The binder covers a largely helical surface of terminase, where exposed leucine, isoleucine, methionine and aromatic side chains lie among charged and polar ones. It is a minibinder of 64 residues that lays two helices against this surface.

Target sequence: MARVKRETMRKRIEKDLMNQLKEKKIVGNHYADLIQDYLSLWDLKCVLFDDIEEIGIKVSGMHGPKSNPSITDLHKTNDRMIKILDALGLEASAEEQKTPSKPKSSAKDLT

Starting binder sequence: SSLQSAGGKVSPSLARILRMEIEDFQYYLSLIEKDFRESGSPDDEKDLKDFKSDLAQFEKMLAQ

Predicted starting complex, target first:
Amino acid sequence: MARVKRETMRKRIEKDLMNQLKEKKIVGNHYADLIQDYLSLWDLKCVLFDDIEEIGIKVSGMHGPKSNPSITDLHKTNDRMIKILDALGLEASAEEQKTPSKPKSSAKDLT
Amino acid sequence: SSLQSAGGKVSPSLARILRMEIEDFQYYLSLIEKDFRESGSPDDEKDLKDFKSDLAQFEKMLAQ
């Protein structure tokens, strides 16, 4: 399996995410944390891929064959990764340059 | 067609990440589809729905 290539790919992903922040002029400690979260999720995805390649898409269950739990975990991992990419690409772009923050709206903001 | 959205919000950096995710995902989707055609497994049906939704979201982001 290409574990050495995964280390190289991980560095490329990190570089691309950092370039996204730089290109969009995104500032804030939480965006750096999001990049680290993405890389951790990517590491987890690689582990889940390895499990599926080793065990397969089905495992023995109490009532016969059932989905490998790694498939459900992979879907949840994808969902989290998508949300981070959306925040770095779309949400951050809408909130870039941090104008003076307006307070989080309360129940009375429309009166 | 992959880069026709010249005024899109997706940078070249983000597009490379999205294309990598799409390629990885299509492989596992094909394995589950094959098993579903052979078995009709309800678990495969659920997994296909979930993975197709994930793939569609990555593709939508890339097209923007």

All structures and binding outcomes here come from computer prediction, not from measurement. Every mutation is in the binder. Each variant is built on, and compared with, the working design, meaning the best so far. The starting binder holds that role first, and mutations carry forward only when a variant improves on the working design.

What happens when Ile17 to Ser is combined with Asp54 to Ile?

Prediction: The predicted effect is negative. In the first helix, Ile17 rests against the target's Asp16, Leu17, Tyr38 and Leu85, whereas serine contacts only target Met9. In the second helix, Ile54 still meets target His75 but cannot make the aspartate's hydrogen bonds to His75 and Asn78. The binder shifts, losing salt bridges to target Asp16 and Lys45. Either mutation could be responsible.

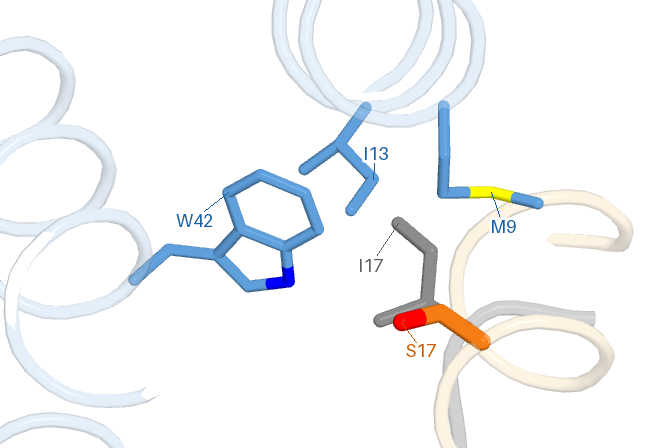
Ile17 to Ser, with the old binder overlaid on the new pose, the old side chain gray, the new one orange, and target Met9, Ile13 and Trp42 blue. In every panel, a dashed line is a polar contact in that particular model; the text counts only contacts that most of the models share.

How does the binder respond to Lys46 to Arg with Gln64 to Ser?

Prediction: Predicted binding is essentially unchanged. Lys46, in the second helix, has no lasting partner, and arginine only brushes target Ser67 and Thr72. At the binder's end, serine gives up a faint contact with target Leu90. Both positions appear peripheral.

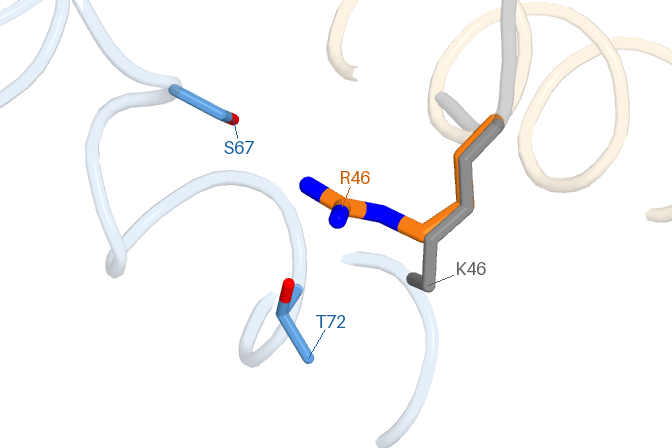
Lys46 to Arg beside target Ser67 and Thr72.

What does Ile17 to Tyr do?

Prediction: The modelled interaction stays about as strong. Tyrosine lies against the target's Ile13, Tyr38 and Trp42 and hydrogen bonds to Tyr38. The binder shifts, and its Arg16 loses the salt bridge to target Asp16. A large ring seems to be an acceptable substitute here, with gains and losses roughly cancelling.

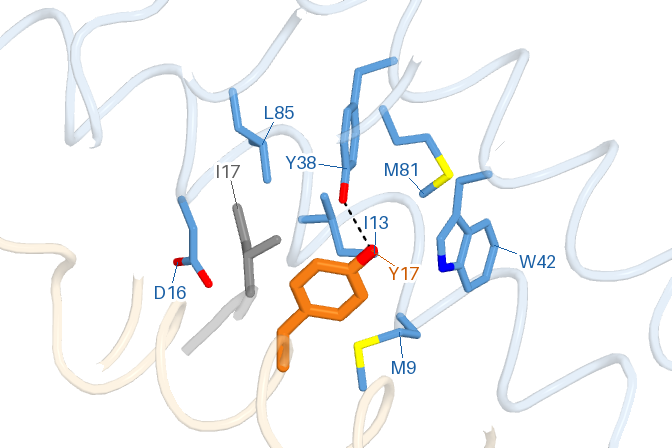
Ile17 to Tyr among target residues including Ile13, Tyr38, Trp42 and Leu85.

What follows from Ile32 to Asn together with Asp43 to Asn?

Prediction: The variant is about level by the score. In the first helix, Ile32 sits against target Ile57, which asparagine only grazes. In the second, position 43 loses its hydrogen bond to the backbone of target Ser67. The binder's Asp35 and Ser41 also release target Lys58, but its Phe36 settles against target Ile57 and Ile71, perhaps compensating.

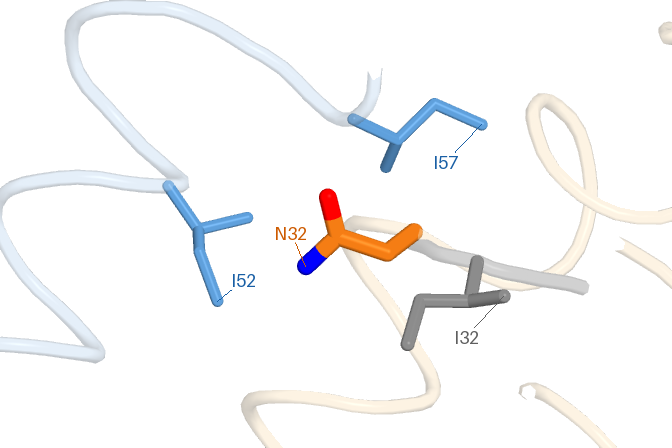
Ile32 to Asn near target Ile52 and Ile57, with the old binder overlaid on the new pose.

How does Met61 to Arg fare?

Prediction: The predicted effect is neutral. Late in the second helix, methionine contacts target Leu85 and Asp86. Arginine forms a salt bridge with that aspartate and leans on target Ile82 and Leu90, while binder Gln57 leaves Ile82. A new salt bridge may add little because both charges must give up some water to form it.

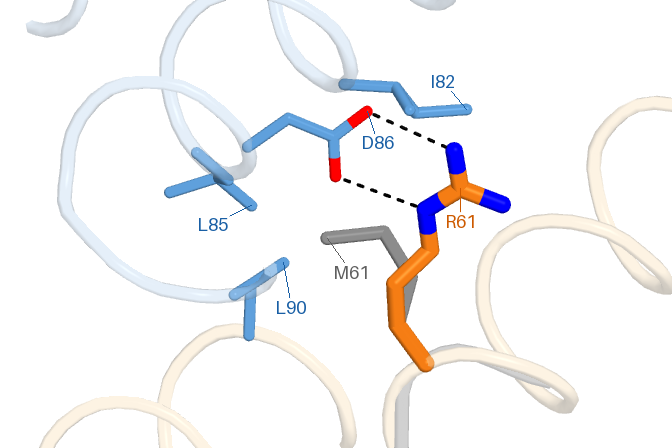
Met61 to Arg with target Ile82, Leu85, Asp86 and Leu90.

What is the effect of Asp50 to Lys plus Phe58 to Asn?

Prediction: Predicted binding hardly changes. Both sites are in the second helix. Position 50 contacts target His75 with either charge, while Asn58 scarcely reaches target Asn78 and Ile82, which the phenyl ring covered. Binder Tyr27 gains a hydrogen bond to target Glu53, but the contacts do not clearly explain why losing the ring is tolerated.

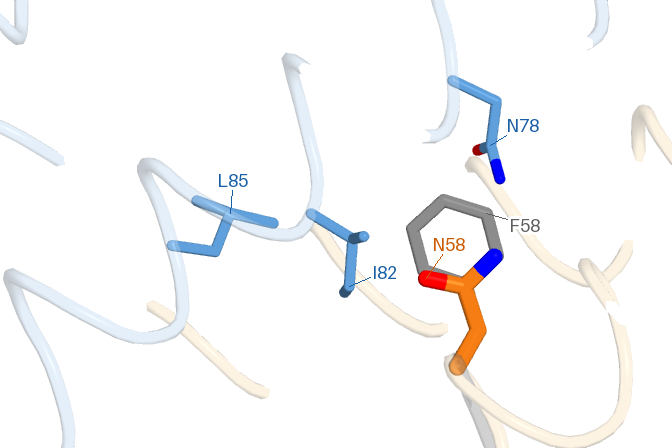
Phe58 to Asn facing target Asn78, Ile82 and Leu85.

What comes of pairing Gln4 to Ala with Tyr28 to Asp?

Prediction: The pair is predicted to stabilize the complex, and this variant becomes the working design. Loop position 4 has no persistent contact before or after. In the first helix, Asp28 gives up the tyrosine's contacts with target Ile52 and Glu53, keeps Phe49 and forms a salt bridge with target Arg3. The binder repositions, its Glu21 gaining a hydrogen bond to target Trp42 and its Met20 and Asp24 reaching target Arg12 and Met9, respectively, though some links to target Lys58 break. The new charge pair and placement may explain the gain, but neither mutation is tested alone.

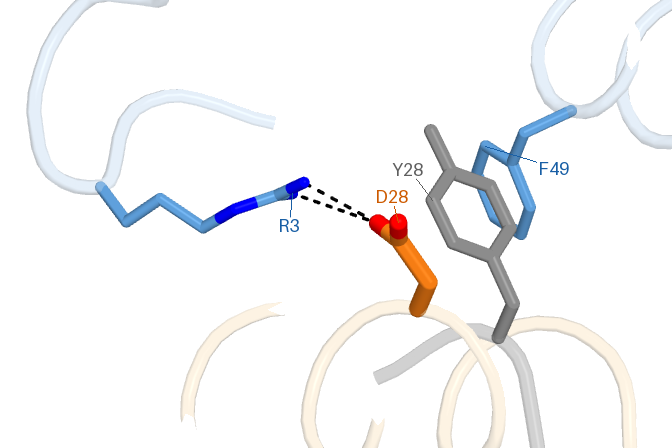
Tyr28 to Asp near target Arg3 and Phe49, with the old binder overlaid on the new pose.

Where do Ser11 to Thr and Ser13 to Lys lead?

Prediction: The modelled interaction is much the same. In the loop before the first helix, threonine preserves the hydroxyl and the hydrogen bond to target Gln20. Lys13, early in that helix, replaces a hydrogen bond to target Glu23 with a salt bridge. Keeping the same partners probably accounts for the even result.

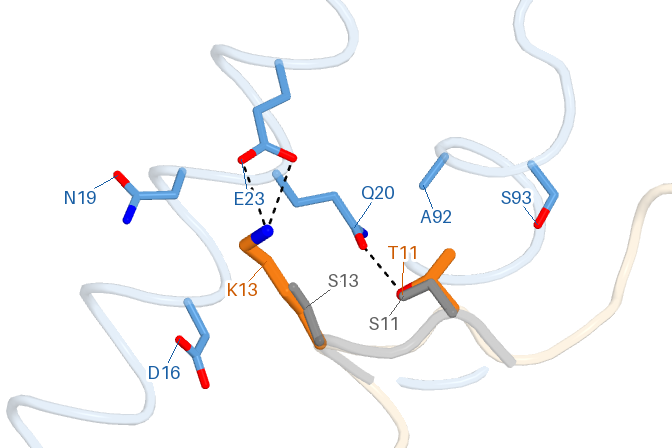
Ser11 to Thr and Ser13 to Lys with target residues including Asp16, Gln20 and Glu23.

What happens with Asp24 to Glu and Asp28 to Tyr?

Prediction: Predicted binding is reduced. In the first helix, Asp24 makes salt bridges with target Arg3 and Lys45 and touches Met9. Glutamate has the same charge but retains only a marginal contact with Lys45, suggesting that length matters. Tyr28 stays on target Phe49 without the bridge to Arg3, and binder Glu21 loses its bond to target Trp42. Disruption of this polar network is a likely cause.

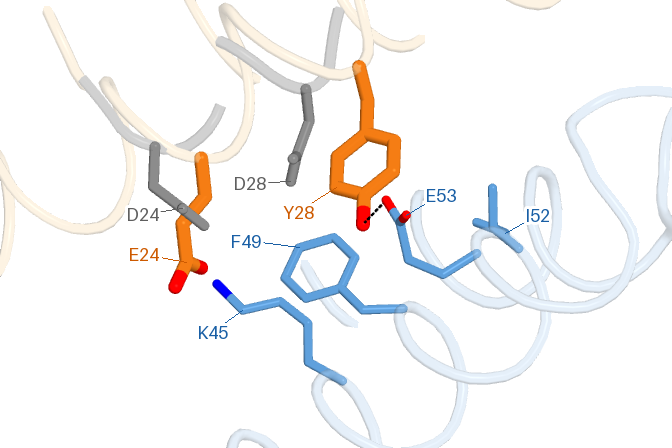
Asp24 to Glu and Asp28 to Tyr near target Lys45, Phe49, Ile52 and Glu53, with the old binder overlaid on the new pose.

How does Lys9 to Leu with Asp24 to Trp compare?

Prediction: The variant is far inferior by the score. It cannot be placed reliably on the target, so its contacts are unknown. Loop residue Lys9 only skims target Asp86, Gly89 and Leu90, whereas Asp24 pairs with target Arg3 and Lys45. A bulky, uncharged ring in place of that acid is the likelier cause, although the two mutations are not separated.

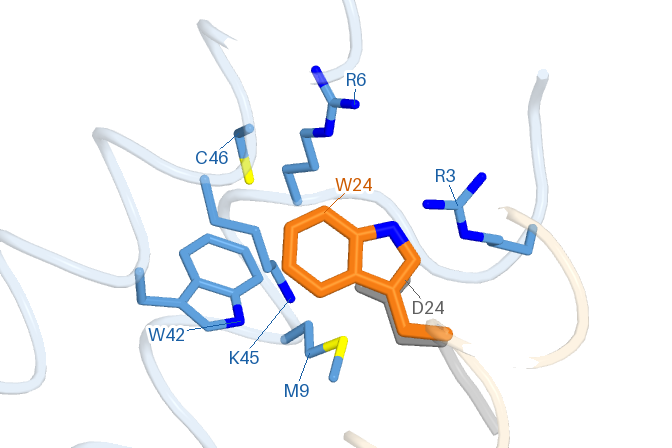
Asp24 to Trp overlaid on the earlier pose, near target Arg3, Arg6, Met9, Trp42 and Lys45.

What does Phe51 to Gln do?

Prediction: The modelled interaction gets much weaker, and no dependable arrangement of the complex emerges. Phe51 projects from the second helix onto target Ile71 and Leu74. These nonpolar side chains offer an amide no hydrogen bonds, so the mutation probably removes a hydrophobic anchor.

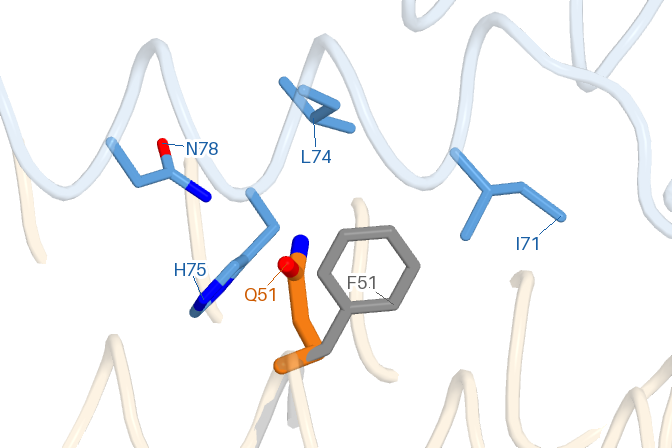
Phe51 to Gln overlaid on the earlier pose, near target Ile71, Leu74, His75 and Asn78.

What is the result of Asp47 to Tyr?

Prediction: Predicted binding is improved, and Tyr47 joins the working design. The aspartate, in the second helix, contacts only target Ile71, while tyrosine spreads across Ser67, Ile71 and Thr72. Covering this uncharged patch with a ring instead of a carboxylate plausibly outweighs the lost contact between binder Asp44 and target Ile57.

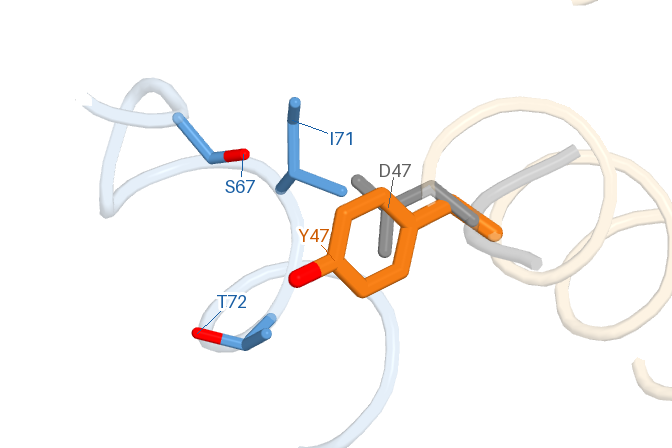
Asp47 to Tyr with target Ser67, Ile71 and Thr72.

How do Ala6 to Gly and Asp35 to Asn affect the complex?

Prediction: Its predicted stability is about the same. Loop position 6 holds no lasting contact in either form. In the first helix, Asn35 rests on target Ile57 as the similarly shaped aspartate does, so the charge seems dispensable.

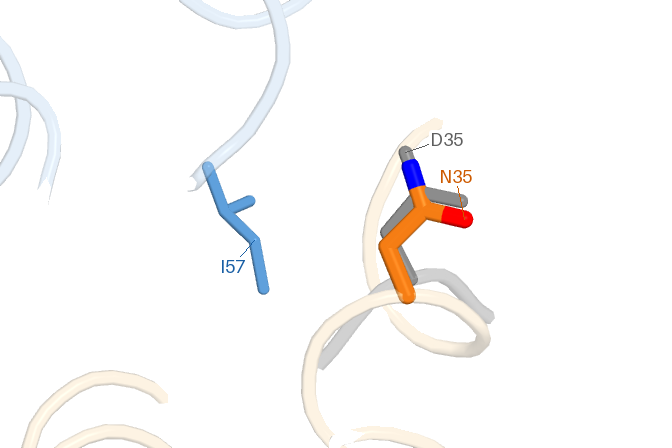
Asp35 to Asn beside target Ile57.

What about Ile17 to Gln?

Prediction: This mutation is predicted to destabilize the complex. Isoleucine contacts target Asp16 and Leu17, whereas glutamine leaves the leucine and lies along target Arg12, Ile13 and Asp16. The binder moves, and its Arg16 loses the salt bridge to Asp16. The tolerated tyrosine also lost that bridge, so a better explanation may be that position 17 needs a sizeable nonpolar surface, which glutamine and serine lack.

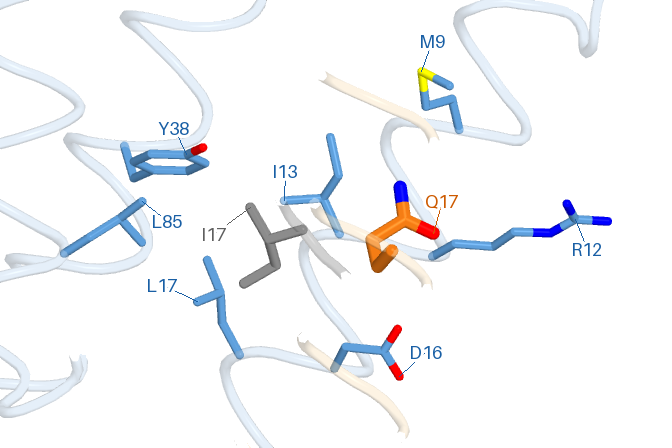
Ile17 to Gln among target residues including Arg12, Ile13, Asp16 and Leu17.

What does Asp28 to Tyr do on its own?

Prediction: Predicted binding is effectively unchanged. Asp28 now has salt bridges to target Arg3 and Arg6. Tyrosine trades them for a hydrogen bond to Arg6 and keeps target Phe49. This points to Asp24 to Glu as the harmful half of the earlier pair, though the working design has since changed. It also casts doubt on charge as the reason for the gain when Asp28 first appeared.

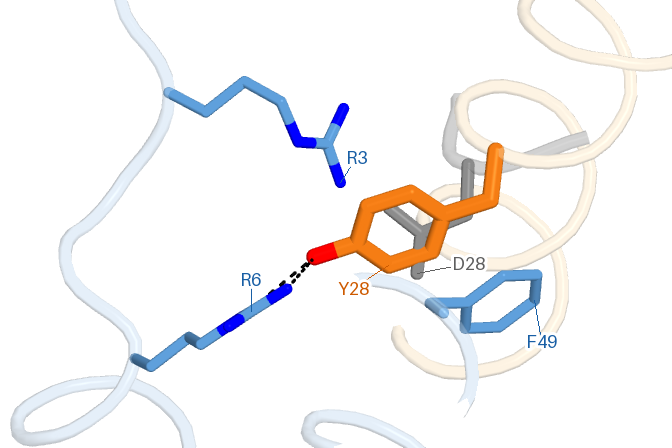
Asp28 to Tyr with target Arg3, Arg6 and Phe49.

And what does Asp28 to Glu do?

Prediction: The two designs are comparable by the score. The longer acid keeps the salt bridge to target Arg6 and the contact with Phe49 but loses Arg3. Position 28 appears forgiving of both length and charge.

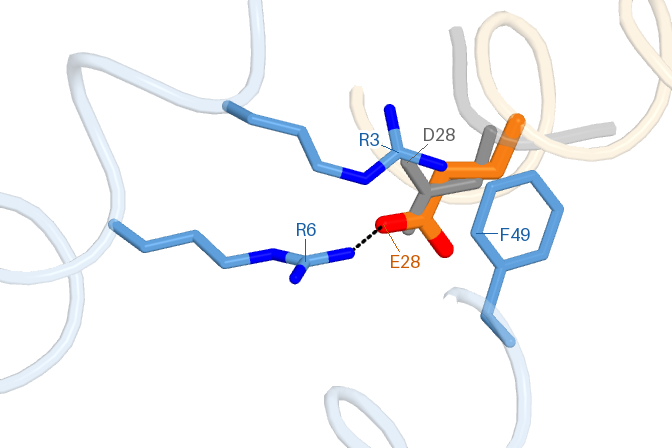
Asp28 to Glu with target Arg3, Arg6 and Phe49.

What follows from Ala6 to Met with Tyr27 to Leu?

Prediction: The predicted effect is strongly negative, and the binder's placement becomes too uncertain to interpret. Ala6 has no stable partner, while Tyr27, in the first helix, lies against target Arg3. Aromatic rings pair well with arginine, and leucine may be a poor substitute. That contact hardly explains so large a drop, however, and the loop methionine may contribute.

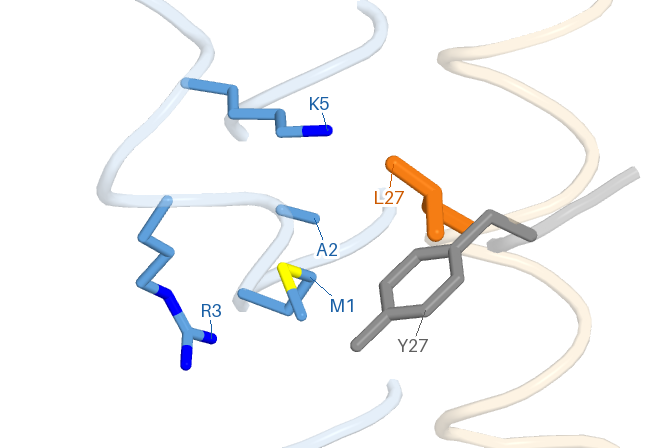
Tyr27 to Leu overlaid on the earlier pose, near target Met1, Ala2, Arg3 and Lys5.

What happens when Glu21 to Phe accompanies Asp28 to Gln?

Prediction: The modelled interaction gets stronger, and both mutations enter the working design. In the first helix, Glu21 hydrogen bonds to target Tyr38 and Trp42 and forms a salt bridge with Lys45. Phenylalanine gives these up and nestles against target Lys45, Asn78 and Met81. Gln28 keeps target Phe49 without the arginine bridges. Nearby, binder Ile17 gains contact with target Tyr38, and binder Asp24 with target Trp42. A ring may suit this partly nonpolar site better than a charge that must shed water, but neither mutation can be credited separately.

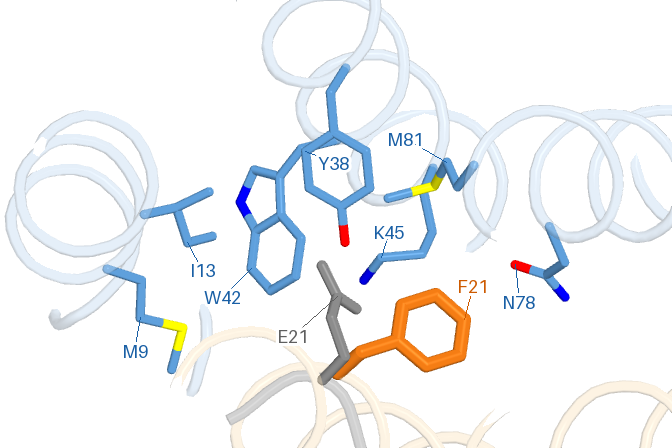
Glu21 to Phe among target residues including Tyr38, Trp42, Lys45, Asn78 and Met81.

This last variant is the best overall, with predicted binding greatly improved over the start and a confidently modelled interface. Its net mutations are Gln4 to Ala, Glu21 to Phe, Tyr28 to Gln and Asp47 to Tyr.

Final binder sequence: SSLASAGGKVSPSLARILRMFIEDFQYQLSLIEKDFRESGSPDDEKYLKDFKSDLAQFEKMLAQ

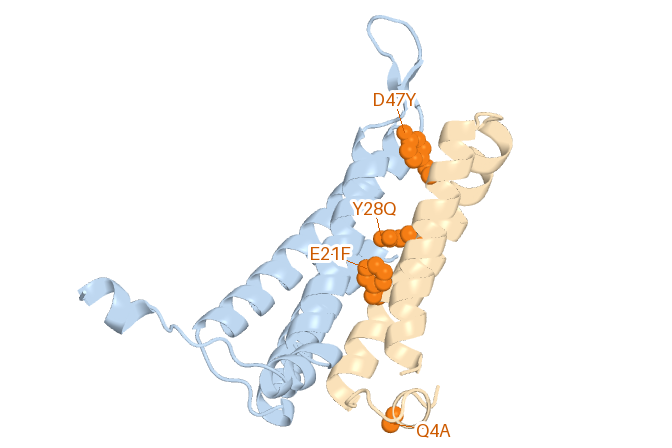
The whole final complex, with the target pale blue, the binder pale orange and side chains that differ from the start as orange spheres.

The predictions favor a binder with nonpolar and aromatic side chains on both helices. On the second helix, they favor Phe51 against target Ile71 and Leu74, with Tyr47 covering target Ser67, Ile71 and Thr72. On the first, they favor a substantial, largely nonpolar residue at 17, either isoleucine or tyrosine. Phe21 near target Met81 also belongs to the best design, though its evidence is shared with Gln28.

Around this core, the best design keeps a short acid at 24 for target Lys45, Asp54 for hydrogen bonds to target His75 and Asn78, and tyrosine at 27. Support for these comes only from paired mutations. Binder position 28 accepts varied side chains that reach target Phe49, and new salt bridges from binder positions 13 and 61 bring no clear predicted benefit. The changes to avoid are glutamine at binder position 17 or 51 and, less certainly, serine at 17, a longer or bulkier residue at 24, isoleucine at 54, and leucine at 27 combined with methionine at 6.